# Fitting a minibinder to an Aspergillus SnoaL-like protein

How do you grip a largely helical surface where exposed hydrophobic side chains sit among polar and charged ones? A binder has to cover the greasy parts without burying polar groups that then lack a partner. That is the problem at this site on a SnoaL-like domain-containing protein from Aspergillus, approached here with a 75-residue minibinder.

Target sequence: MTLIRDHLAFLPASFFKAVDNRDVDAIVSHFAPHATFTVQTDHVTVTGVDEIRNMFSAFIQSSRTMRHEITNIVVDEVNRRVSTEQTYVGELMDGTQNDMRNCNFFDVDGDGKFTRVMVWMAGASPLKSPSGQDAA

Starting binder: MEILYAKPTDSSGEIGLVLRDDDGEVVQLFLYRSPDGELDADYINGEEVDDPEAVAEALEADDDEEYRDLADVLR

In silico complex, binder last:
């Protein structure tokens, strides 16, 4: 087994890749069963893997393209927390273009699963019902 | 098994992977060569992967050239 810091930094990258690949099972595999995911931009929290799956499934169905790129990672190894800065570029099925700069925080448990994820979004397009938040 | 994602870590000679195993489960693991030259792999939770060679073979045989080229990190 290698350095714990490098393993913590891997998890957000693999999560964003799973989203970009539209692989809902791979996305959900990153989360502990009771995990929360909060879009702080809209004050929305979903709780548990079923709600997280539903949120990402809806996002994937409403998006024609999705692409994340991490531009910075900070690891708090002692507390198993990771923060990321990333870009998100995507197009919704209705033609809406997103070009956002987002920030995430990830709390990771001892088994390498996310227990709490938060995202702040900076983007041009409002999130709407039923299109919901970008889960990045 | 199917490679869903792979990238080198900051550690020399280590690849982080996400794969779908033959039972359909998605798992995260790290594949590396130990100092004695043995190929080893551990799941993210710390448990040992039983057959790290099968993981390496799947990576080297992947349809994605980028993943096939990652095997150089193990060398």
């Amino acid at each position: 087994m290698t350095l714990i810091r490098d393993h913590l930094a891997f998890l957000p990258a693999s999560f964003f890749k799973a989203v970009d690949n539209r692989d809902v099972d791979a996305i959900v595999s990153h989360f502990a069963p009771h995990a929360t995911f909060t879009v702080q931009t809209d004050h929305v929290t979903v709780t548990g893997v079923d709600e997280i799956r539903n949120m990402f499934s809806a996002f994937i169905q409403s998006s024609r393209t999705m692409r994340h790129e991490i531009t910075n990672i900070v690891v708090d190894e002692v507390n198993r927390r990771v923060s990321t800065e990333q870009t998100y570029v995507g197009e919704l099925m209705d033609g809406t273009q997103n070009d956002m700069r987002n920030c995430n925080f990830f709390d990771v448990d001892g088994d390498g699963k996310f227990t709490r994820v938060m995202v702040w979004m900076a983007g041009a397009s409002p999130l709407k019902s039923p299109s919901g938040q970008d889960a990045a | 098994m199917e490679i869903l994602y792979a990238k080198p870590t900051d550690s020399s000679g280590e690849i982080g992977l996400v794969l779908r195993d033959d039972d359909g489960e998605v798992v995260q693991l790290f594949l590396y060569r130990s100092p004695d030259g043995e190929l080893d792999a551990d799941y993210i939770n710390g448990e040992e992967v039983d057959d790290p060679e099968a993981v390496a073979e799947a990576l080297e045989a992947d349809d994605d050239e980028e993943y096939r080229d990652l095997a150089d990190v193990l060398r």

All structures and binding changes come from computer modelling of the interface, not from measurement. Every edit is on the binder, and each mutant is compared with the template, meaning the best design so far.

## 1. Tyr5→Leu + Leu17→Met

This mutant is predicted to bind much more weakly and has no reliable docked position. In the template, Tyr5 lies against target Phe10, Ala13, Ser14 and Lys17, while binder Leu17 only grazes Phe10. Leucine probably cannot cover that helical patch as a flat ring does, though methionine may share the blame.

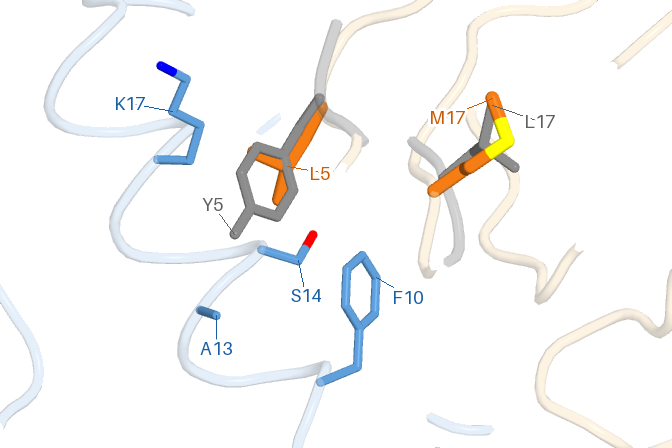
Tyr5→Leu + Leu17→Met near target Phe10, Ala13, Ser14 and Lys17, with old side chains gray, new ones orange and target residues blue. Dashes in these pictures mark polar contacts in a single prediction; the text goes by what most predictions agree on, which may be fewer bonds.

## 2. Gln28→Pro + Ile44→Pro

Predicted affinity decreases sharply, and the binder's placement becomes uncertain. Gln28 normally hydrogen-bonds to target Ser29, and Ile44 rests on target Leu11 and Gly112. Proline cannot replace that hydrogen bond and, lacking a backbone NH, may also disrupt the strand carrying position 28.

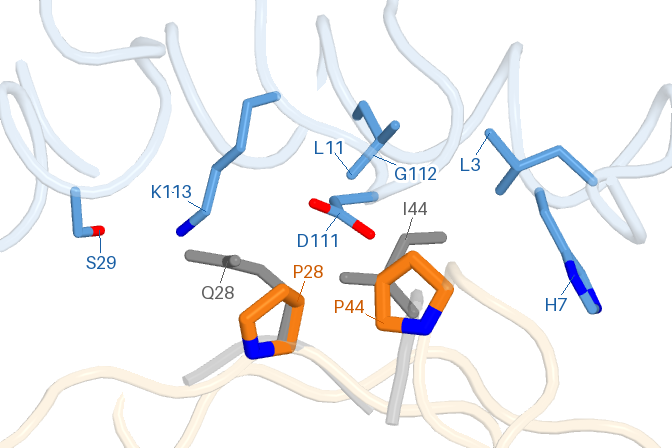
Gln28→Pro + Ile44→Pro near target Leu11, Ser29 and Gly112.

## 3. Arg20→Lys + Asp42→Ala

The pair is predicted to diminish binding greatly, leaving no dependable pose. Arg20 forms a salt bridge with target Asp23, whereas Asp42 just brushes target Met1. Lysine keeps the charge but may miss the reach and geometry of arginine's guanidinium group.

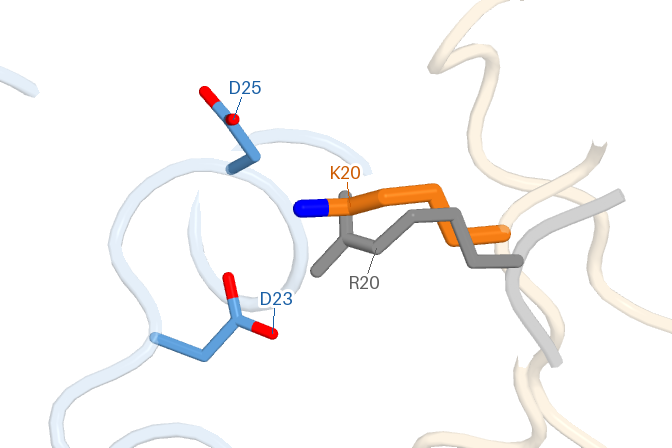
Arg20→Lys beside target Asp23 and Asp25.

## 4. Glu14→Tyr + Gly46→Leu

This mutant badly underperforms in silico and docks without confidence. Glu14 hydrogen-bonds to target His7, despite sitting near the like charge of target Asp6, and Gly46 skims target Met1. Bulky replacements could cost both that bond and a loop shape that depends on glycine.

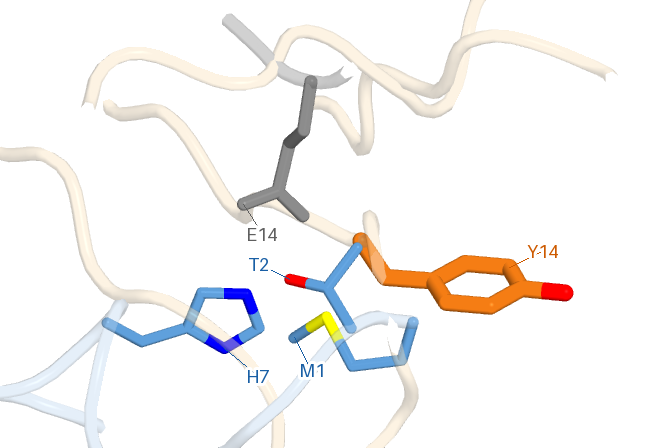
Glu14→Tyr, overlaid on the template's pose, near target Met1, Thr2 and His7.

## 5. Thr9→Ile + Val18→Tyr

The result is a poorer predicted binder. Ile9 extends threonine's contact with target Asp6 to His7 and Phe10. Tyr18 gives up valine's packing on target Phe10, reaching Lys17, Ala18 and Ala26 and hydrogen-bonding to Asn21. Meanwhile, binder Ile44 and Asn45 lose target Leu11 and Asp111, respectively, so the larger side chains seem to buy new contacts at that loop's expense.

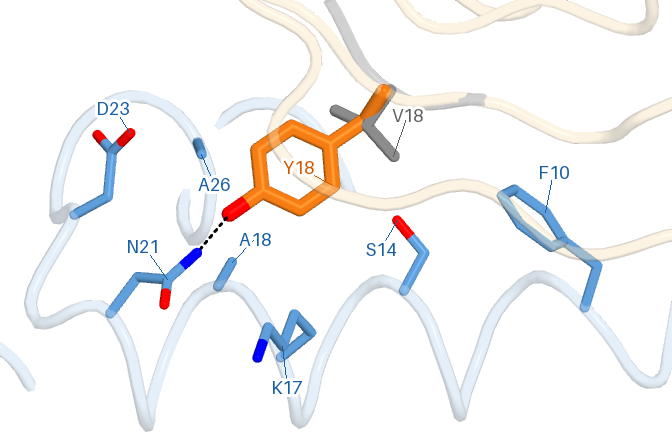
Val18→Tyr among target Phe10, Lys17, Ala18, Asn21 and Ala26.

## 6. Gln28→Arg + Tyr32→Ala

Predicted affinity decreases steeply, and no convincing complex emerges. Arginine may be too long for the spot where Gln28 meets target Ser29. Tyr32 has no consistent target contact, but removing its ring could unsettle the binder's own sheet.

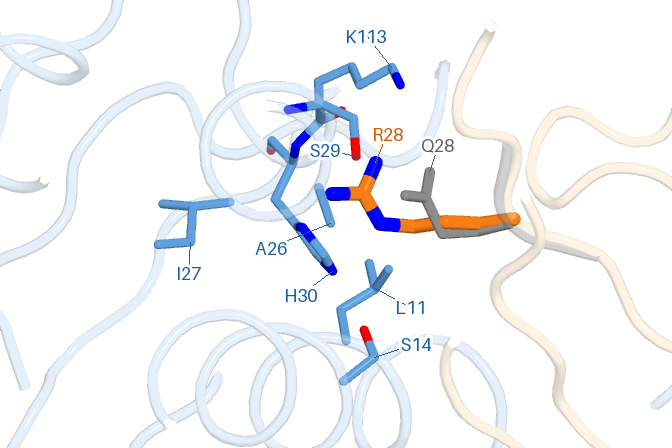
Gln28→Arg, overlaid on the template's pose, near target Leu11, Ser14, Ser29 and His30.

## 7. Phe30→Asn + Ile44→Gln

These edits make a far poorer predicted binder, with an unresolved pose. Phe30 covers target His7 and Phe10, and Ile44 covers target Leu11 and Gly112. Amides are costly to strip of water and are likely poor substitutes at these hydrophobic contacts.

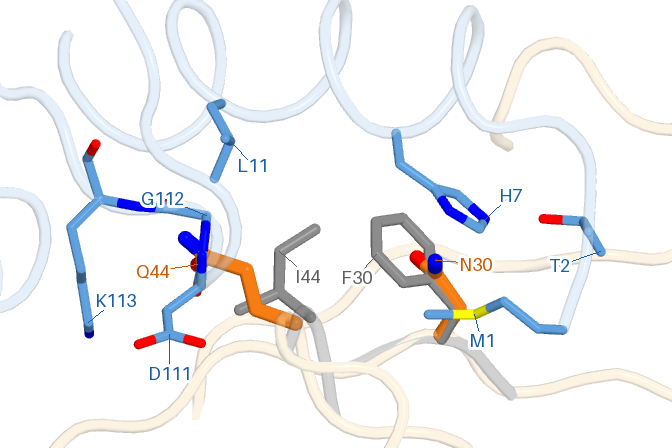
Phe30→Asn + Ile44→Gln, overlaid on the template's pose, near target His7, Leu11 and Gly112.

## 8. Ser11→Glu + Asp42→Thr

The mutant is predicted to bind far more weakly, and its docking is unreliable. Ser11 hydrogen-bonds to target Asp6 through both backbone and side chain. Glutamate replaces the hydroxyl donor with a negative charge, which plausibly matters more than altering Asp42's faint touch on target Met1.

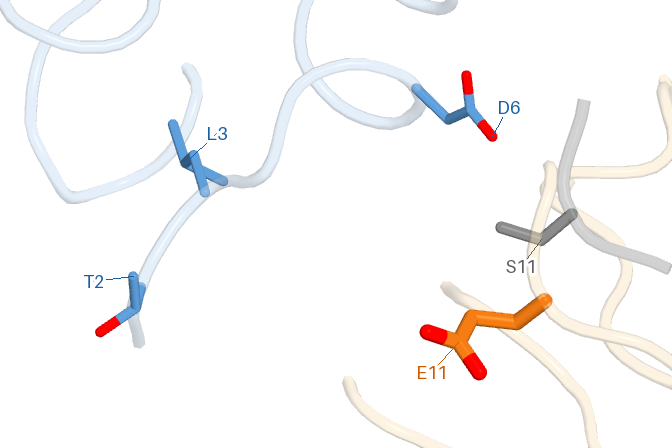
Ser11→Glu near target Thr2, Leu3 and Asp6.

## 9. Asp10→Tyr + Phe30→Leu

This combination underperforms in silico, and the binder adopts a different pose. Position 10 leaves target Asp6, with tyrosine now against Leu11, Ser29, His30 and Lys113 and hydrogen-bonded to the Gly112 backbone. Position 30 moves from target His7 and Phe10 to Ala13 and Ser14. The new arrangement apparently does not repay the contacts it abandons.

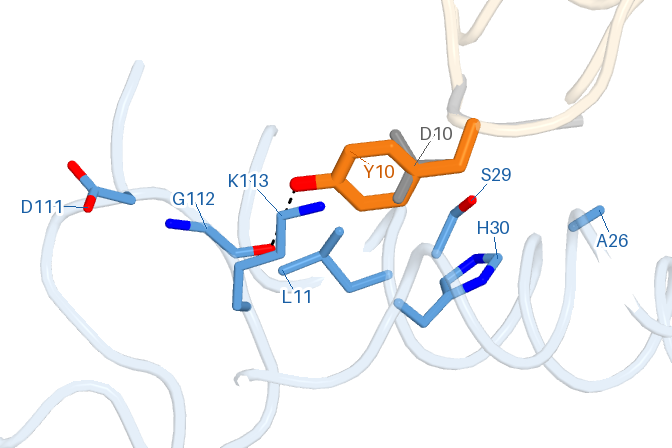
Asp10→Tyr near target Leu11, Ser29, His30, Gly112 and Lys113, with the old binder overlaid on the new pose.

## 10. Gly16→Ser + Asp42→Asn

Together these are predicted to diminish binding severely, with no trustworthy placement. Gly16 and Asp42 only graze target Phe10 and Met1, respectively, so lost contacts explain little. Perhaps glycine leaves room for Phe10 that even serine intrudes on.

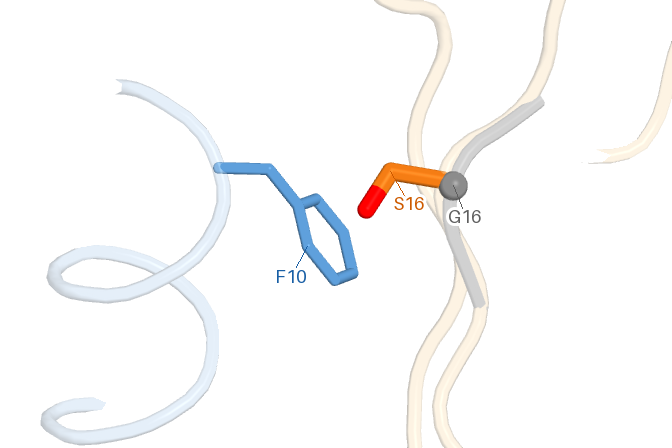
Gly16→Ser, overlaid on the template's pose, beside target Phe10.

## 11. Tyr32→Phe + Tyr67→Ile

Here too, predicted affinity decreases by a wide margin. Position 32 has no lasting target contact with either ring, and Ile67 loses only tyrosine's slight touch on target Lys17. The contacts do not account for so large a drop.

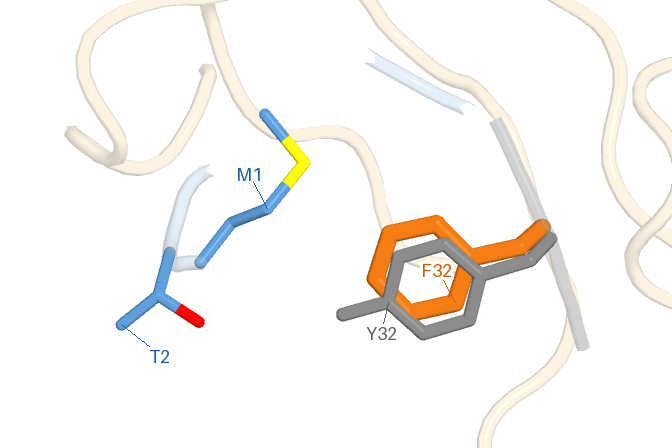
Tyr32→Phe, shown with target Met1 and Thr2.

## 12. Lys7→Glu + Pro35→Glu

The mutant heavily underperforms in silico and finds no settled pose. Lys7 packs against target Phe10, while Pro35 makes no regular contact. Lysine's long aliphatic stem and positive charge suit an aromatic neighbour, so a shorter, negative glutamate may fit poorly.

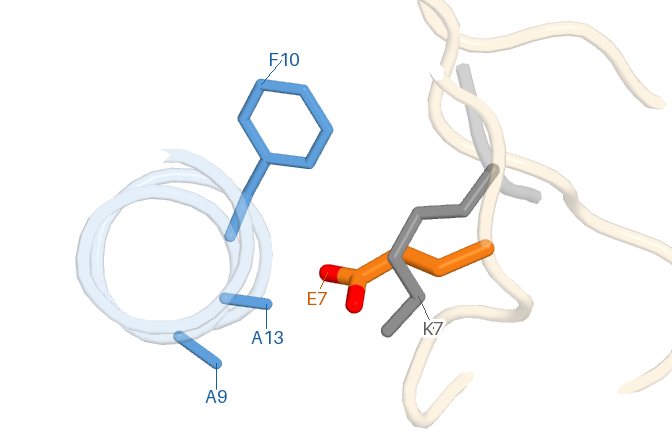
Lys7→Glu near target Ala9, Phe10 and Ala13.

## 13. Val18→Ile + Phe30→Leu

Although conservative, this pair is predicted to bind much more weakly, and the pose is uncertain. Both original residues touch target Phe10, and Phe30 also meets His7. Every mutant lacking the Phe30 ring has lost ground, which suggests that it matters, though it is never changed alone.

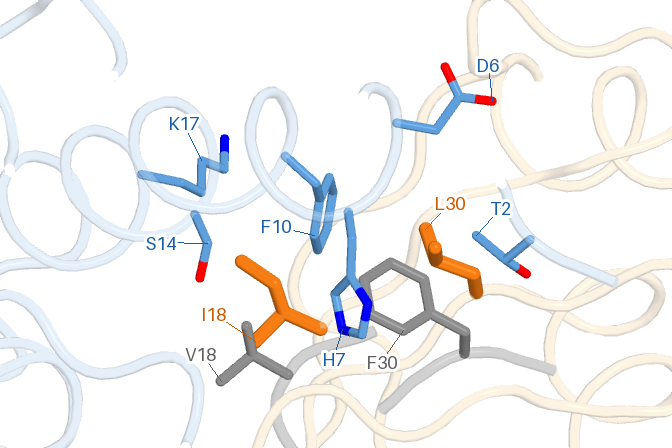
Val18→Ile + Phe30→Leu near target His7, Phe10 and Ser14.

## 14. Val18→Thr + Asp42→Asn

These edits are predicted to boost binding greatly, and both enter the template. Thr18 trades valine's packing on target Phe10 for a hydrogen bond to Ser14, while Asn42 has no persistent target contact. Binder Gln28 now packs against Phe10, and Val26 loses target Asp25.

Threonine is about valine's size but carries a hydroxyl, so it can partner the serine without the added bulk of isoleucine or tyrosine. That makes it the likelier contributor, although neither edit is tested alone.

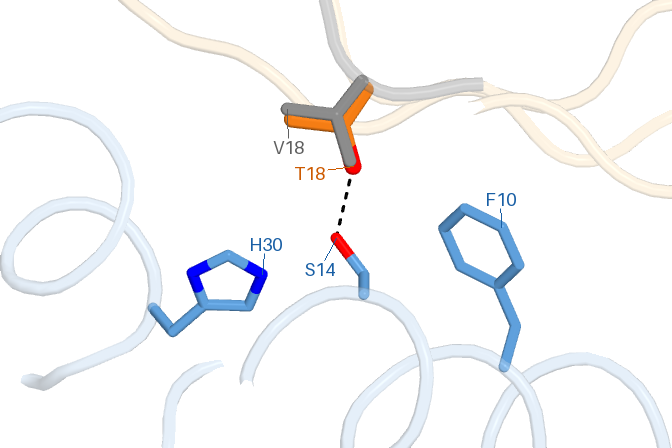
Val18→Thr near target Phe10, Ser14 and His30.

## 15. Gln28→Asn + Asn42→Glu

This mutant is predicted to bind more tightly still and becomes the template. Asn28 keeps the contact with target Phe10, adds Leu11, and switches its hydrogen bond from Ser29 to Ser14. Glu42 only brushes target His7, and binder Asp10 loses its packing and backbone hydrogen bond with target Asp6. The shorter amide seems well placed to join Thr18 around target Ser14, but Glu42 may also contribute.

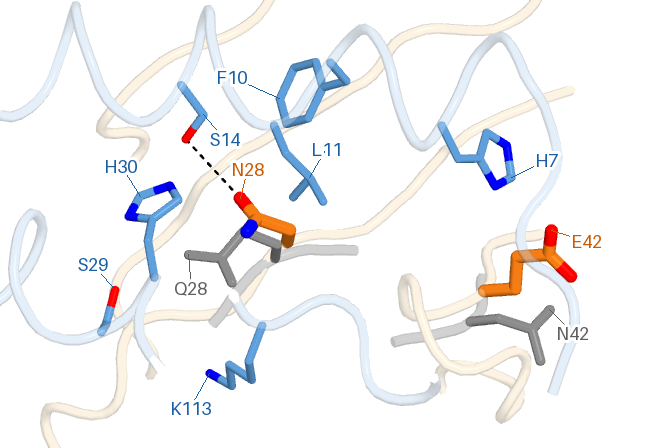
Gln28→Asn + Asn42→Glu near target His7, Phe10, Leu11, Ser14 and Ser29.

## 16. Tyr5→Phe + Asp10→Glu

Predicted affinity is essentially unchanged, so the template stays. Phe5 covers the same target residues as tyrosine (Phe10, Ala13, Ser14 and Lys17), suggesting that the ring matters more than its hydroxyl. Glu10 packs against target Asp6, where aspartate presented a nearby like charge, with no evident net benefit.

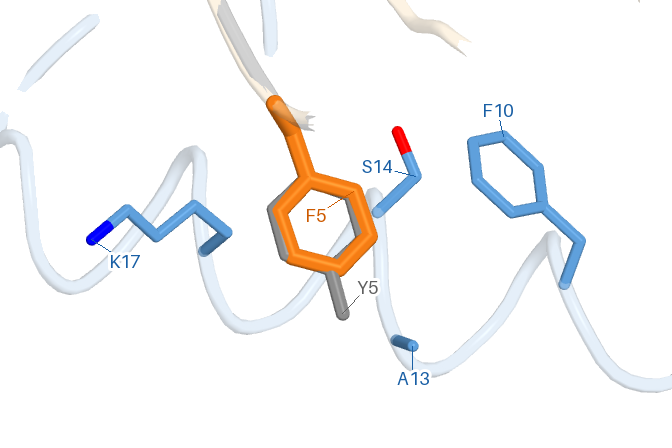
Tyr5→Phe against target Phe10, Ala13, Ser14 and Lys17.

## What this target wants from a binder

The best design is mutant 15, which differs from the start by Val18→Thr + Gln28→Asn + Asp42→Glu. It is a much better predicted binder, with a confidently modelled interface.

Final binder: MEILYAKPTDSSGEIGLTLRDDDGEVVNLFLYRSPDGELDAEYINGEEVDDPEAVAEALEADDDEEYRDLADVLR

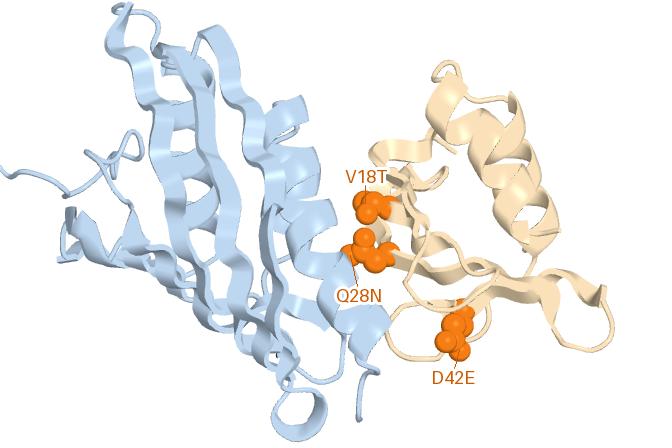
The final complex, with the target pale blue, the binder pale orange and side chains that differ from the start as orange spheres.

Since all edits come in pairs, preferences at single positions are inferences. The predictions favor surrounding target Phe10 with an aromatic ring at binder position 5 (tyrosine or phenylalanine), Phe30 and the stem of Lys7. Beside that patch, they favor compact polar side chains, Thr18 and Asn28, that hydrogen-bond to target Ser14.

Around the rim, they favor keeping binder Ser11 on target Asp6, Glu14 on His7, Arg20 on Asp23, and hydrophobic Ile44 against Leu11 and Gly112. Position 42 contributes little direct contact and shows no clear preference.

The predictions argue against extra bulk at binder positions 16, 18 and 28, proline in the contacting strand, acids at 7 or 11, and polar replacements at 30 and 44. They also advise care with residues that hardly meet the target, since even edits there can bring a large predicted loss.